Client: What is the target?

Consultant: A glutaredoxin domain-containing protein from Bacillota, possibly just one domain of it. The site spans helix, strand and loop, and the binder is a nanobody.

Client: The target sequence is: MKLIMYGTEICPDCVKAKEALMNSKDIELDYRNITDNTATLKEFLSYRDHDELFTQVKEDGRIGIPFFILEDGTKTLEISDFILLDTIEDDNTKNSCSIDGKGHC

The starting nanobody is: QVQLQESGGGLVQAGGSLRLSCAASGSDVKLLRHGWYRQAPGKEREFVAGINIMDNTAYADSVKGRFTISRDNDTVYLQMNSLKPEDTAVYYCAARSAYDRGYGGGFPYWGQGTQVTVSS

The two are predicted to dock like this:
């Protein structure tokens, strides 16, 4: 599956998501780093400024990354909506996020 | 605004099978992840099975090999085979869309539940 991801290397959640997607055999990742150049940043902002997906993001003062666009055009901010991470052992317990490691970019 | 309705529960003898269905209505918002949960009397609600938009699935250890979650458009199913008395519970369907706030695996939408009773 082809997948677009907007993110940046200075966002820890984006680094984690990128590593998980690079290790997935079913994903052909198109990674777009919003801090590489203004053209890529403007692409991301065109979504962030106009898509209802980002309403709560803007109210919370967050950037809204990592941002995913699936091959069929489905947009989401949650990687678990389309992939399970191999390193996530047994999610029947609870969050594996340690203290403050919840990813609020 | 999303409403979930389970169906297919009932009374069945041990070793039997049931198929639960979960239908969504009341919104045009696309649902991206679904789960089945169950709650026996006096116990906490526990995860049974989950499915996402890419049909990746997860199961609780207690049901692996006996239960199968599947999805057909807006309807999610739980096929329950080789049922045991300890599977007796109210079964709940849960779902989320991309627009729902949350960290991790929380679900904002839940059905009312359907009773499954497995007699010995």
């Amino acid at each position: 599956m082809k997948l677009i991801m907007y993110g940046t290397e200075i966002c820890p959640d984006c680094v984690k998501a990128k590593e998980a997607l690079m290790n997935s055999k079913d994903i052909e990742l198109d990674y777009r780093n919003i801090t590489d150049n203004t053209a890529t940043l403007k692409e991301f902002l065109s979504y962030r400024d106009h898509d209802e997906l980002f309403t709560q993001v803007k109210e919370d003062g967050r950037i809204g990354i990592p941002f995913f666009i699936l091959e069929d055009g489905t947009k989401t901010l949650e990687i678990s909506d389309f992939i399970l991470l191999d390193t996530i052992e047994d999610d029947n317990t609870k969050n594996s996020c340690s203290i403050d490691g919840k990813g609020h970019c | 605004q999303v409403q979930l309705q389970e169906s297919g529960g009932g009374l069945v003898q041990a070793g039997g099978s049931l198929r639960l269905s979960c239908a969504a209505s009341g919104s045009d918002v696309k649902l991206l992840r679904h789960g089945w949960y169950r709650q026996a009397p006096g116990k906490e609600r526990e995860f049974v099975a989950g499915i996402n938009i890419m049909d990746n699935t997860a199961y609780a250890d207690s049901v692996k090999g006996r239960f199968t979650i599947s999805r057909d458009n807006d309807t999610v199913y739980l096929q329950m085979n080789s049922l045991k008395p300890e599977d007796t519970a109210v079964y709940y369907c849960a779902a989320r869309s991309a627009y729902d706030r949350g960290y991790g695996g929380g679900f904002p939408y839940w059905g009312q539940g359907t009773q499954v009773t497995v007699s010995s």

Consultant: Numbering runs sequentially along each chain, without an antibody scheme. All structures, and all verdicts on whether a swap strengthens, weakens or preserves binding, are computed rather than measured.

Client: In the binder's CDR3, Arg96 rests on the target's Glu78 and forms a salt bridge with Asp81. Does R96H help or hurt?

Consultant: It hurts, by prediction. His96 only grazes Asp81, and the binder shifts, with its Arg101 leaving Gln56 for Glu78 and Asp81. Histidine is probably too short and too weakly charged for this acidic patch.

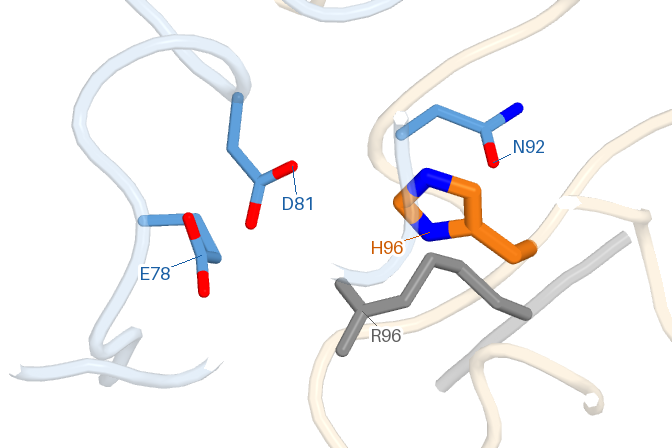
R96H near the target's Glu78 and Asp81, with the old side chain gray, the new one orange and target residues blue. Only one of the repeated predictions is pictured each time, with dashes for its possible hydrogen bonds; the text goes by what most predictions agree on, which may be fewer bonds.

Client: The binder's Ile53, in CDR2, touches the target's Phe82 and shares a backbone hydrogen bond with Asp81. True or false: I53M binds less tightly than the current lead.

Consultant: False; predicted binding is roughly equal. Met53 also reaches Leu70 and Thr74, but the backbone bond, which either residue can make, may matter more. Ile53 stays.

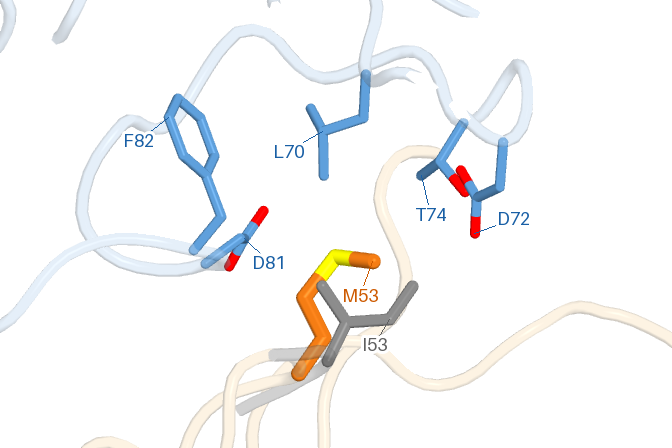
I53M with the target's Leu70, Thr74, Asp81 and Phe82.

Client: The next step pairs R96L, at that bridging arginine, with A98L, where the binder's CDR3 meets the target's Thr76. Should I expect a boost?

Consultant: No, expect a large decline, with no reliable pose. Lost charge or crowding near Thr76 could be responsible; the two swaps can't be separated here.

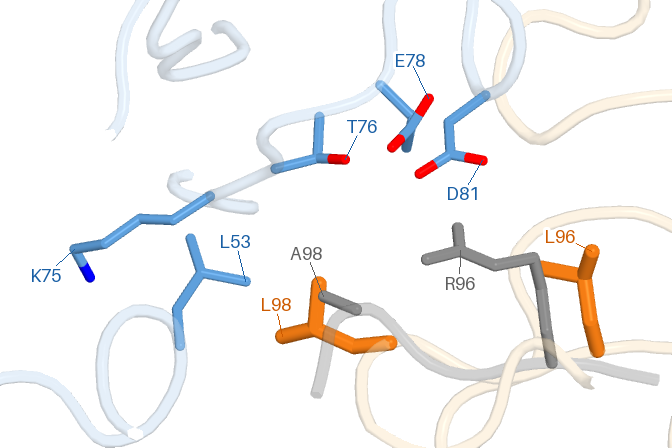
R96L and A98L near the target's Thr76, Glu78 and Asp81.

Client: The binder's Leu32, in CDR1, lies against the target's Thr74 and Asp81. Does L32Y bind more tightly than the current lead?

Consultant: No; predicted binding is far weaker, and the binder finds no convincing placement. The aromatic ring may be too bulky for this spot.

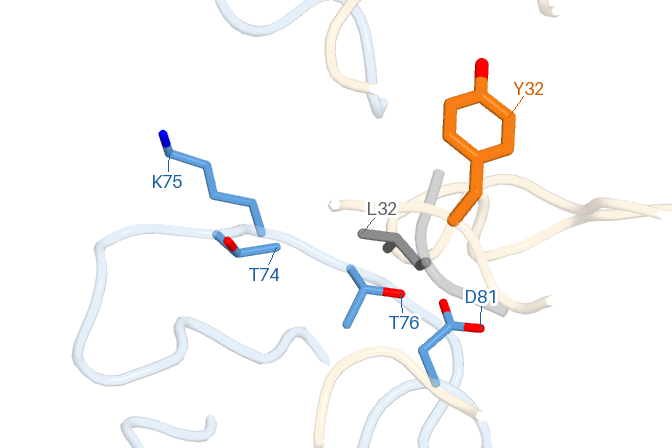
L32Y laid onto the earlier pose, with the target's Thr74 and Asp81.

Client: The binder's Asn56, in CDR2, touches the target's Leu84. Any binding penalty from N56R?

Consultant: None predicted, and no bonus either. Arg56 trades that contact for a salt bridge with Asp26, apparently an even exchange. Asn56 stays.

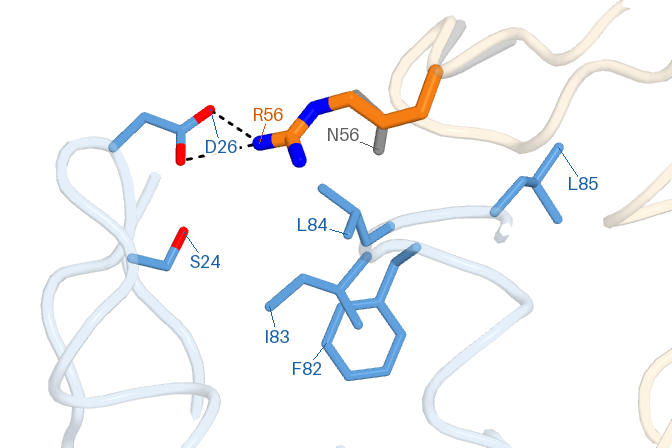
N56R near the target's Asp26 and Leu84.

Client: The binder's Arg101, in CDR3, leans on the target's Gln56. What's the verdict on R101Y?

Consultant: Neutral; modelled binding is about the same. In a shifted pose, Tyr101 lies against Gln56, Val57 and Arg62, hydrogen-bonding to Arg62. Positive charge seems dispensable here, but the current lead stands.

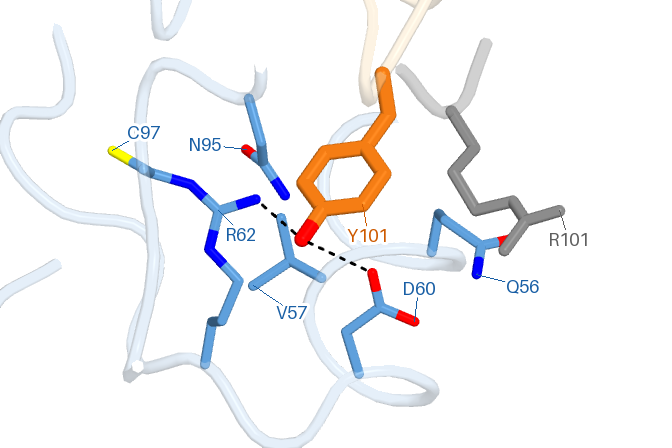
R101Y with the target's Gln56, Val57 and Arg62.

Client: In CDR1, the binder's Lys30 forms a salt bridge with the target's Asp72 and a hydrogen bond with Thr74. Does K30S help or hurt?

Consultant: It's predicted to hurt, and the pose becomes uncertain. Serine likely lacks the reach and charge to hold Asp72.

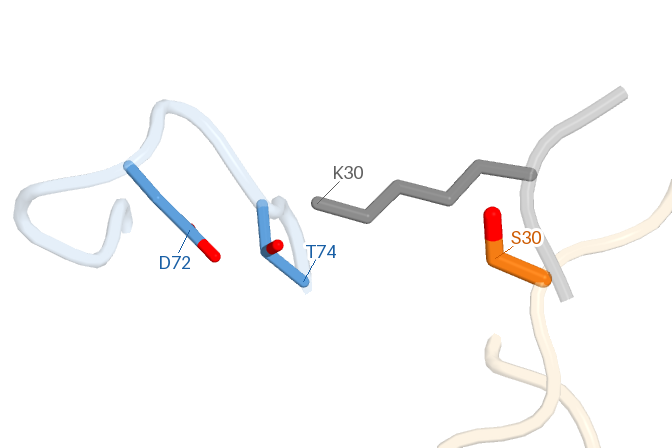
K30S beside the target's Asp72 and Thr74.

Client: The binder's Met54, in CDR2, packs against the target's Met1 and Phe82. True or false: M54W binds less tightly than the current lead.

Consultant: False; it's predicted to bind more tightly and becomes the current lead. Trp54 keeps those contacts and adds Ile27 and Leu70, while the binder's Asn56 gains a hydrogen bond to Phe82's backbone. The broad ring probably buries more of this hydrophobic patch.

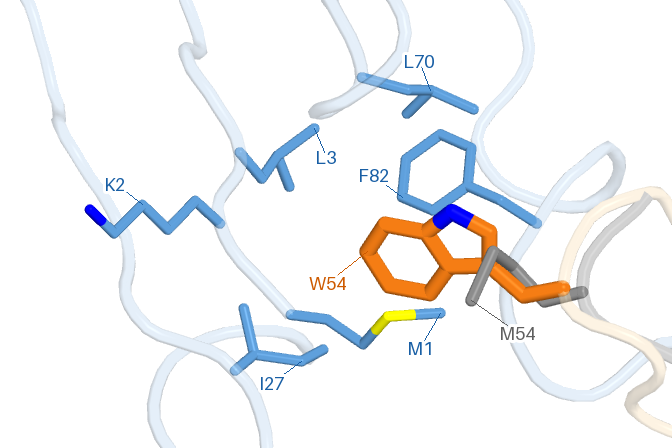
M54W among the target's Met1, Ile27, Leu70 and Phe82.

Client: The binder's Arg101 now touches the target's Gln56, pairs with Asp60 and sits near the like-charged Arg62. Should I expect R101G to boost binding?

Consultant: No, expect a steep decline, without a trustworthy pose. Since tyrosine is tolerated, the likely trouble is lost bulk or a floppier loop.

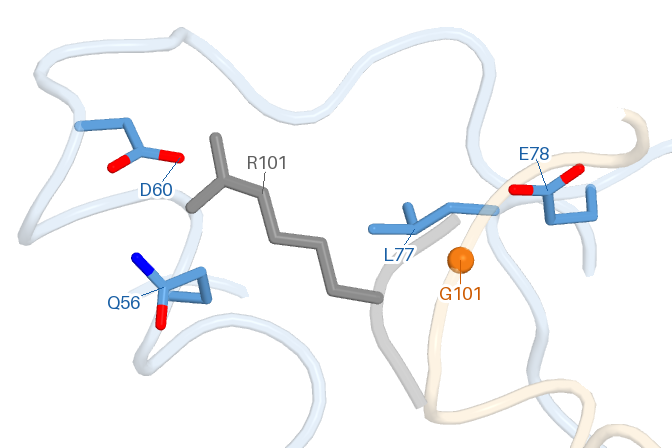
R101G laid onto the earlier pose, near the target's Gln56 and Asp60.

Client: This step combines L32V and N56K. The binder's Leu32 touches the target's Thr74 and Asp81, while Asn56 bonds to Phe82's backbone and contacts Ile83 and Leu84. Is binding tighter?

Consultant: No, predicted binding is essentially unchanged, so neither swap is kept. Val32 retains only Asp81, and Lys56 just brushes its neighbours. Elsewhere, the binder's Phe47 reaches Ile88 and its Tyr99 bonds to Asp51, perhaps offsetting the losses.

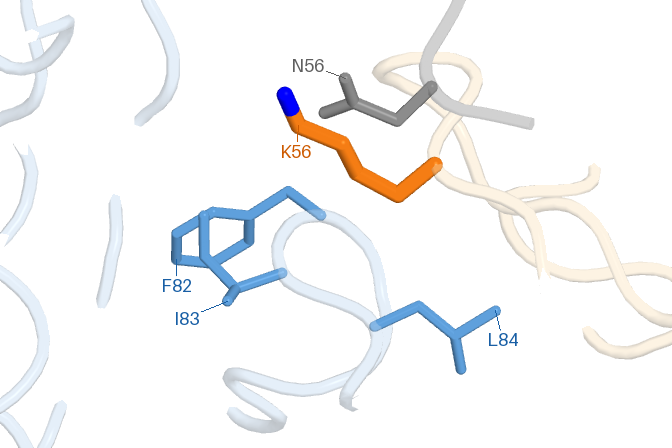
N56K with the target's Phe82, Ile83 and Leu84.

Client: The binder's Pro108, in CDR3, has no lasting contact with the target. Any penalty from P108A?

Consultant: None; it's a predicted bonus, and this becomes the current lead. Ala108 makes no stable contact either, and the binder's Arg101 loses its bridge to Asp60, so contacts don't explain the gain. Removing proline might let the loop settle differently.

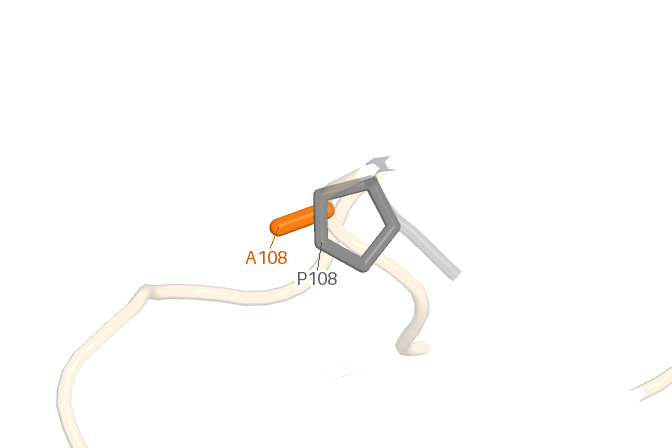
P108A, with no target residue close enough to draw.

Client: The binder's Arg101 still rests on the target's Gln56. What's the verdict on R101G in this background?

Consultant: Unfavourable, with much weaker predicted binding and again no dependable pose. That suggests the Asp60 bridge isn't the main thing glycine takes away.

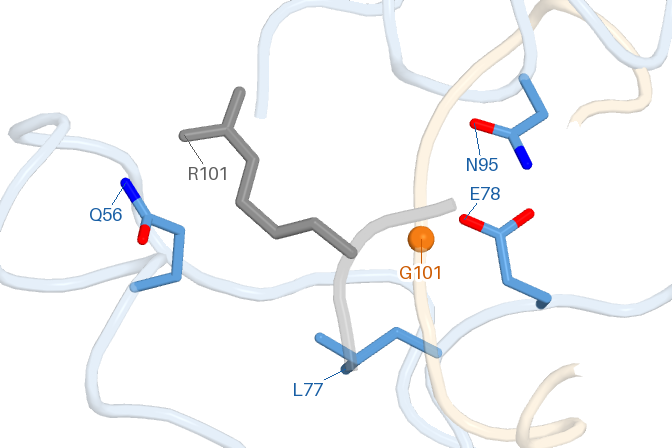
R101G laid onto the earlier pose, near the target's Gln56 and Glu78.

Client: Now R33K with Y99E. The binder's Arg33, in CDR1, hydrogen-bonds to the target's Ser80, touches Leu85 and pairs with Asp81. Its Tyr99, in CDR3, covers Glu52 and Leu53. Help or hurt?

Consultant: Hurt, according to the prediction. Lys33 keeps Ser80 and Leu85 but loses the salt bridge, while Glu99 gives up the ring's packing and puts negative charge near Glu52. Either could be responsible.

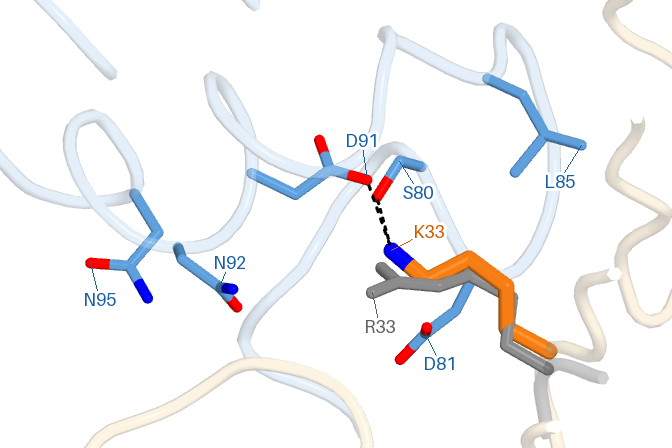
R33K with the target's Ser80, Asp81 and Leu85.

Client: The binder's Asn56 bonds to the backbone of the target's Phe82 and touches Ile83. True or false: N56K alone binds less tightly than the current lead.

Consultant: True, far less tightly by prediction, with no credible pose. Losing the backbone bond may contribute, but lysine is tolerated alongside L32V, so context seems to matter.

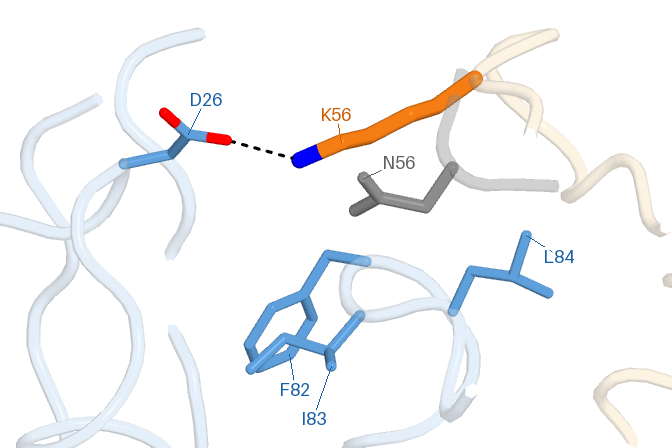
N56K near the target's Asp26, Phe82 and Ile83.

Client: This step joins the same N56K to V29Y, at a binder CDR1 position with no consistent target contact. Should I expect a boost?

Consultant: Yes, a boost is predicted, and both swaps enter the current lead. The pose shifts: Tyr29 hydrogen-bonds to the target's Glu52, and Lys56 lies along Ile83 and Leu84. The binder's Tyr99 gains a bond to Asp51, while Lys30 loses its bond to Thr74. Given N56K's result alone, Tyr29 appears to make the difference, perhaps by favouring a pose that suits lysine. V29Y alone is untested.

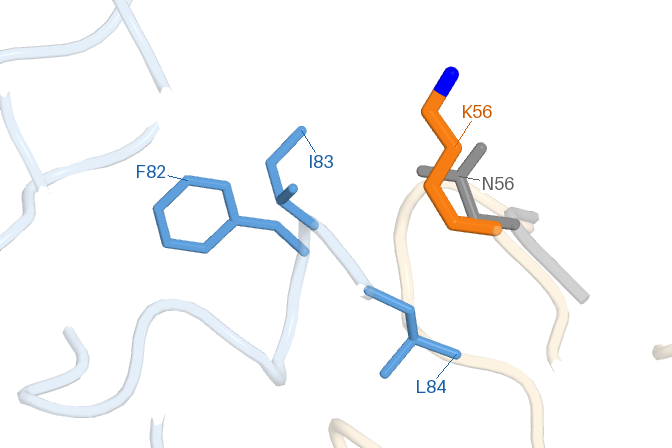
N56K beside the target's Phe82, Ile83 and Leu84.

Client: The binder's Tyr103, in CDR3, makes no steady contact with the target. Does Y103P bind more tightly than the current lead?

Consultant: No; predicted binding is weaker. The pose shifts, though Pro103 also stays largely clear of the target. Contacts offer no explanation, but proline may constrain the loop awkwardly.

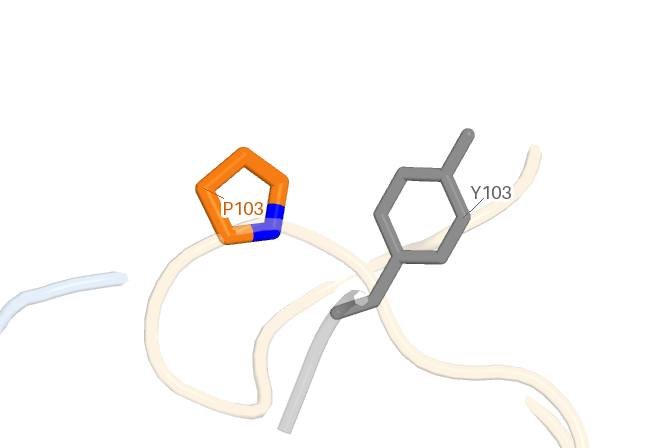
Y103P with the old binder laid onto the new pose, and no target residue close enough to draw.

Client: Which design comes out best?

Consultant: The one carrying V29Y, M54W, N56K and P108A. Its predicted binding is far better than the start's, with moderate confidence in the interface. Its sequence is: QVQLQESGGGLVQAGGSLRLSCAASGSDYKLLRHGWYRQAPGKEREFVAGINIWDKTAYADSVKGRFTISRDNDTVYLQMNSLKPEDTAVYYCAARSAYDRGYGGGFAYWGQGTQVTVSS

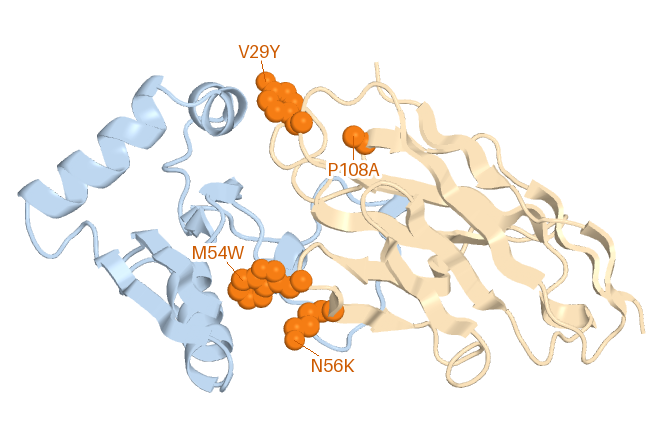
The final complex, with the target pale blue, the binder pale orange and side chains that differ from the start as orange spheres.

Client: So what does this target want from a binder?

Consultant: The predictions favour a large aromatic, the binder's Trp54, on the hydrophobic patch around the target's Met1, Ile27, Leu70 and Phe82. They also favour long, positive side chains facing its acids: Lys30 at Asp72, Arg96 at Glu78 and Asp81, and possibly Arg33 at Ser80 and Asp81.

In CDR2, the binder's Asn52 and Ile53 hydrogen-bond to the target's backbone, and position 53 also accepts methionine. Tyr29 and Tyr99 supply hydrogen bonds to the target's Glu52 and Asp51. Binder position 32 suits a modest aliphatic residue, 101 a substantial side chain, and 108 alanine over proline.

The predictions argue against tyrosine at 32, glycine at 101, proline at 103 and shortening the positive residues at 30 or 96. Be wary of an acid at 99, and judge lysine at 56 together with the swaps that accompany it.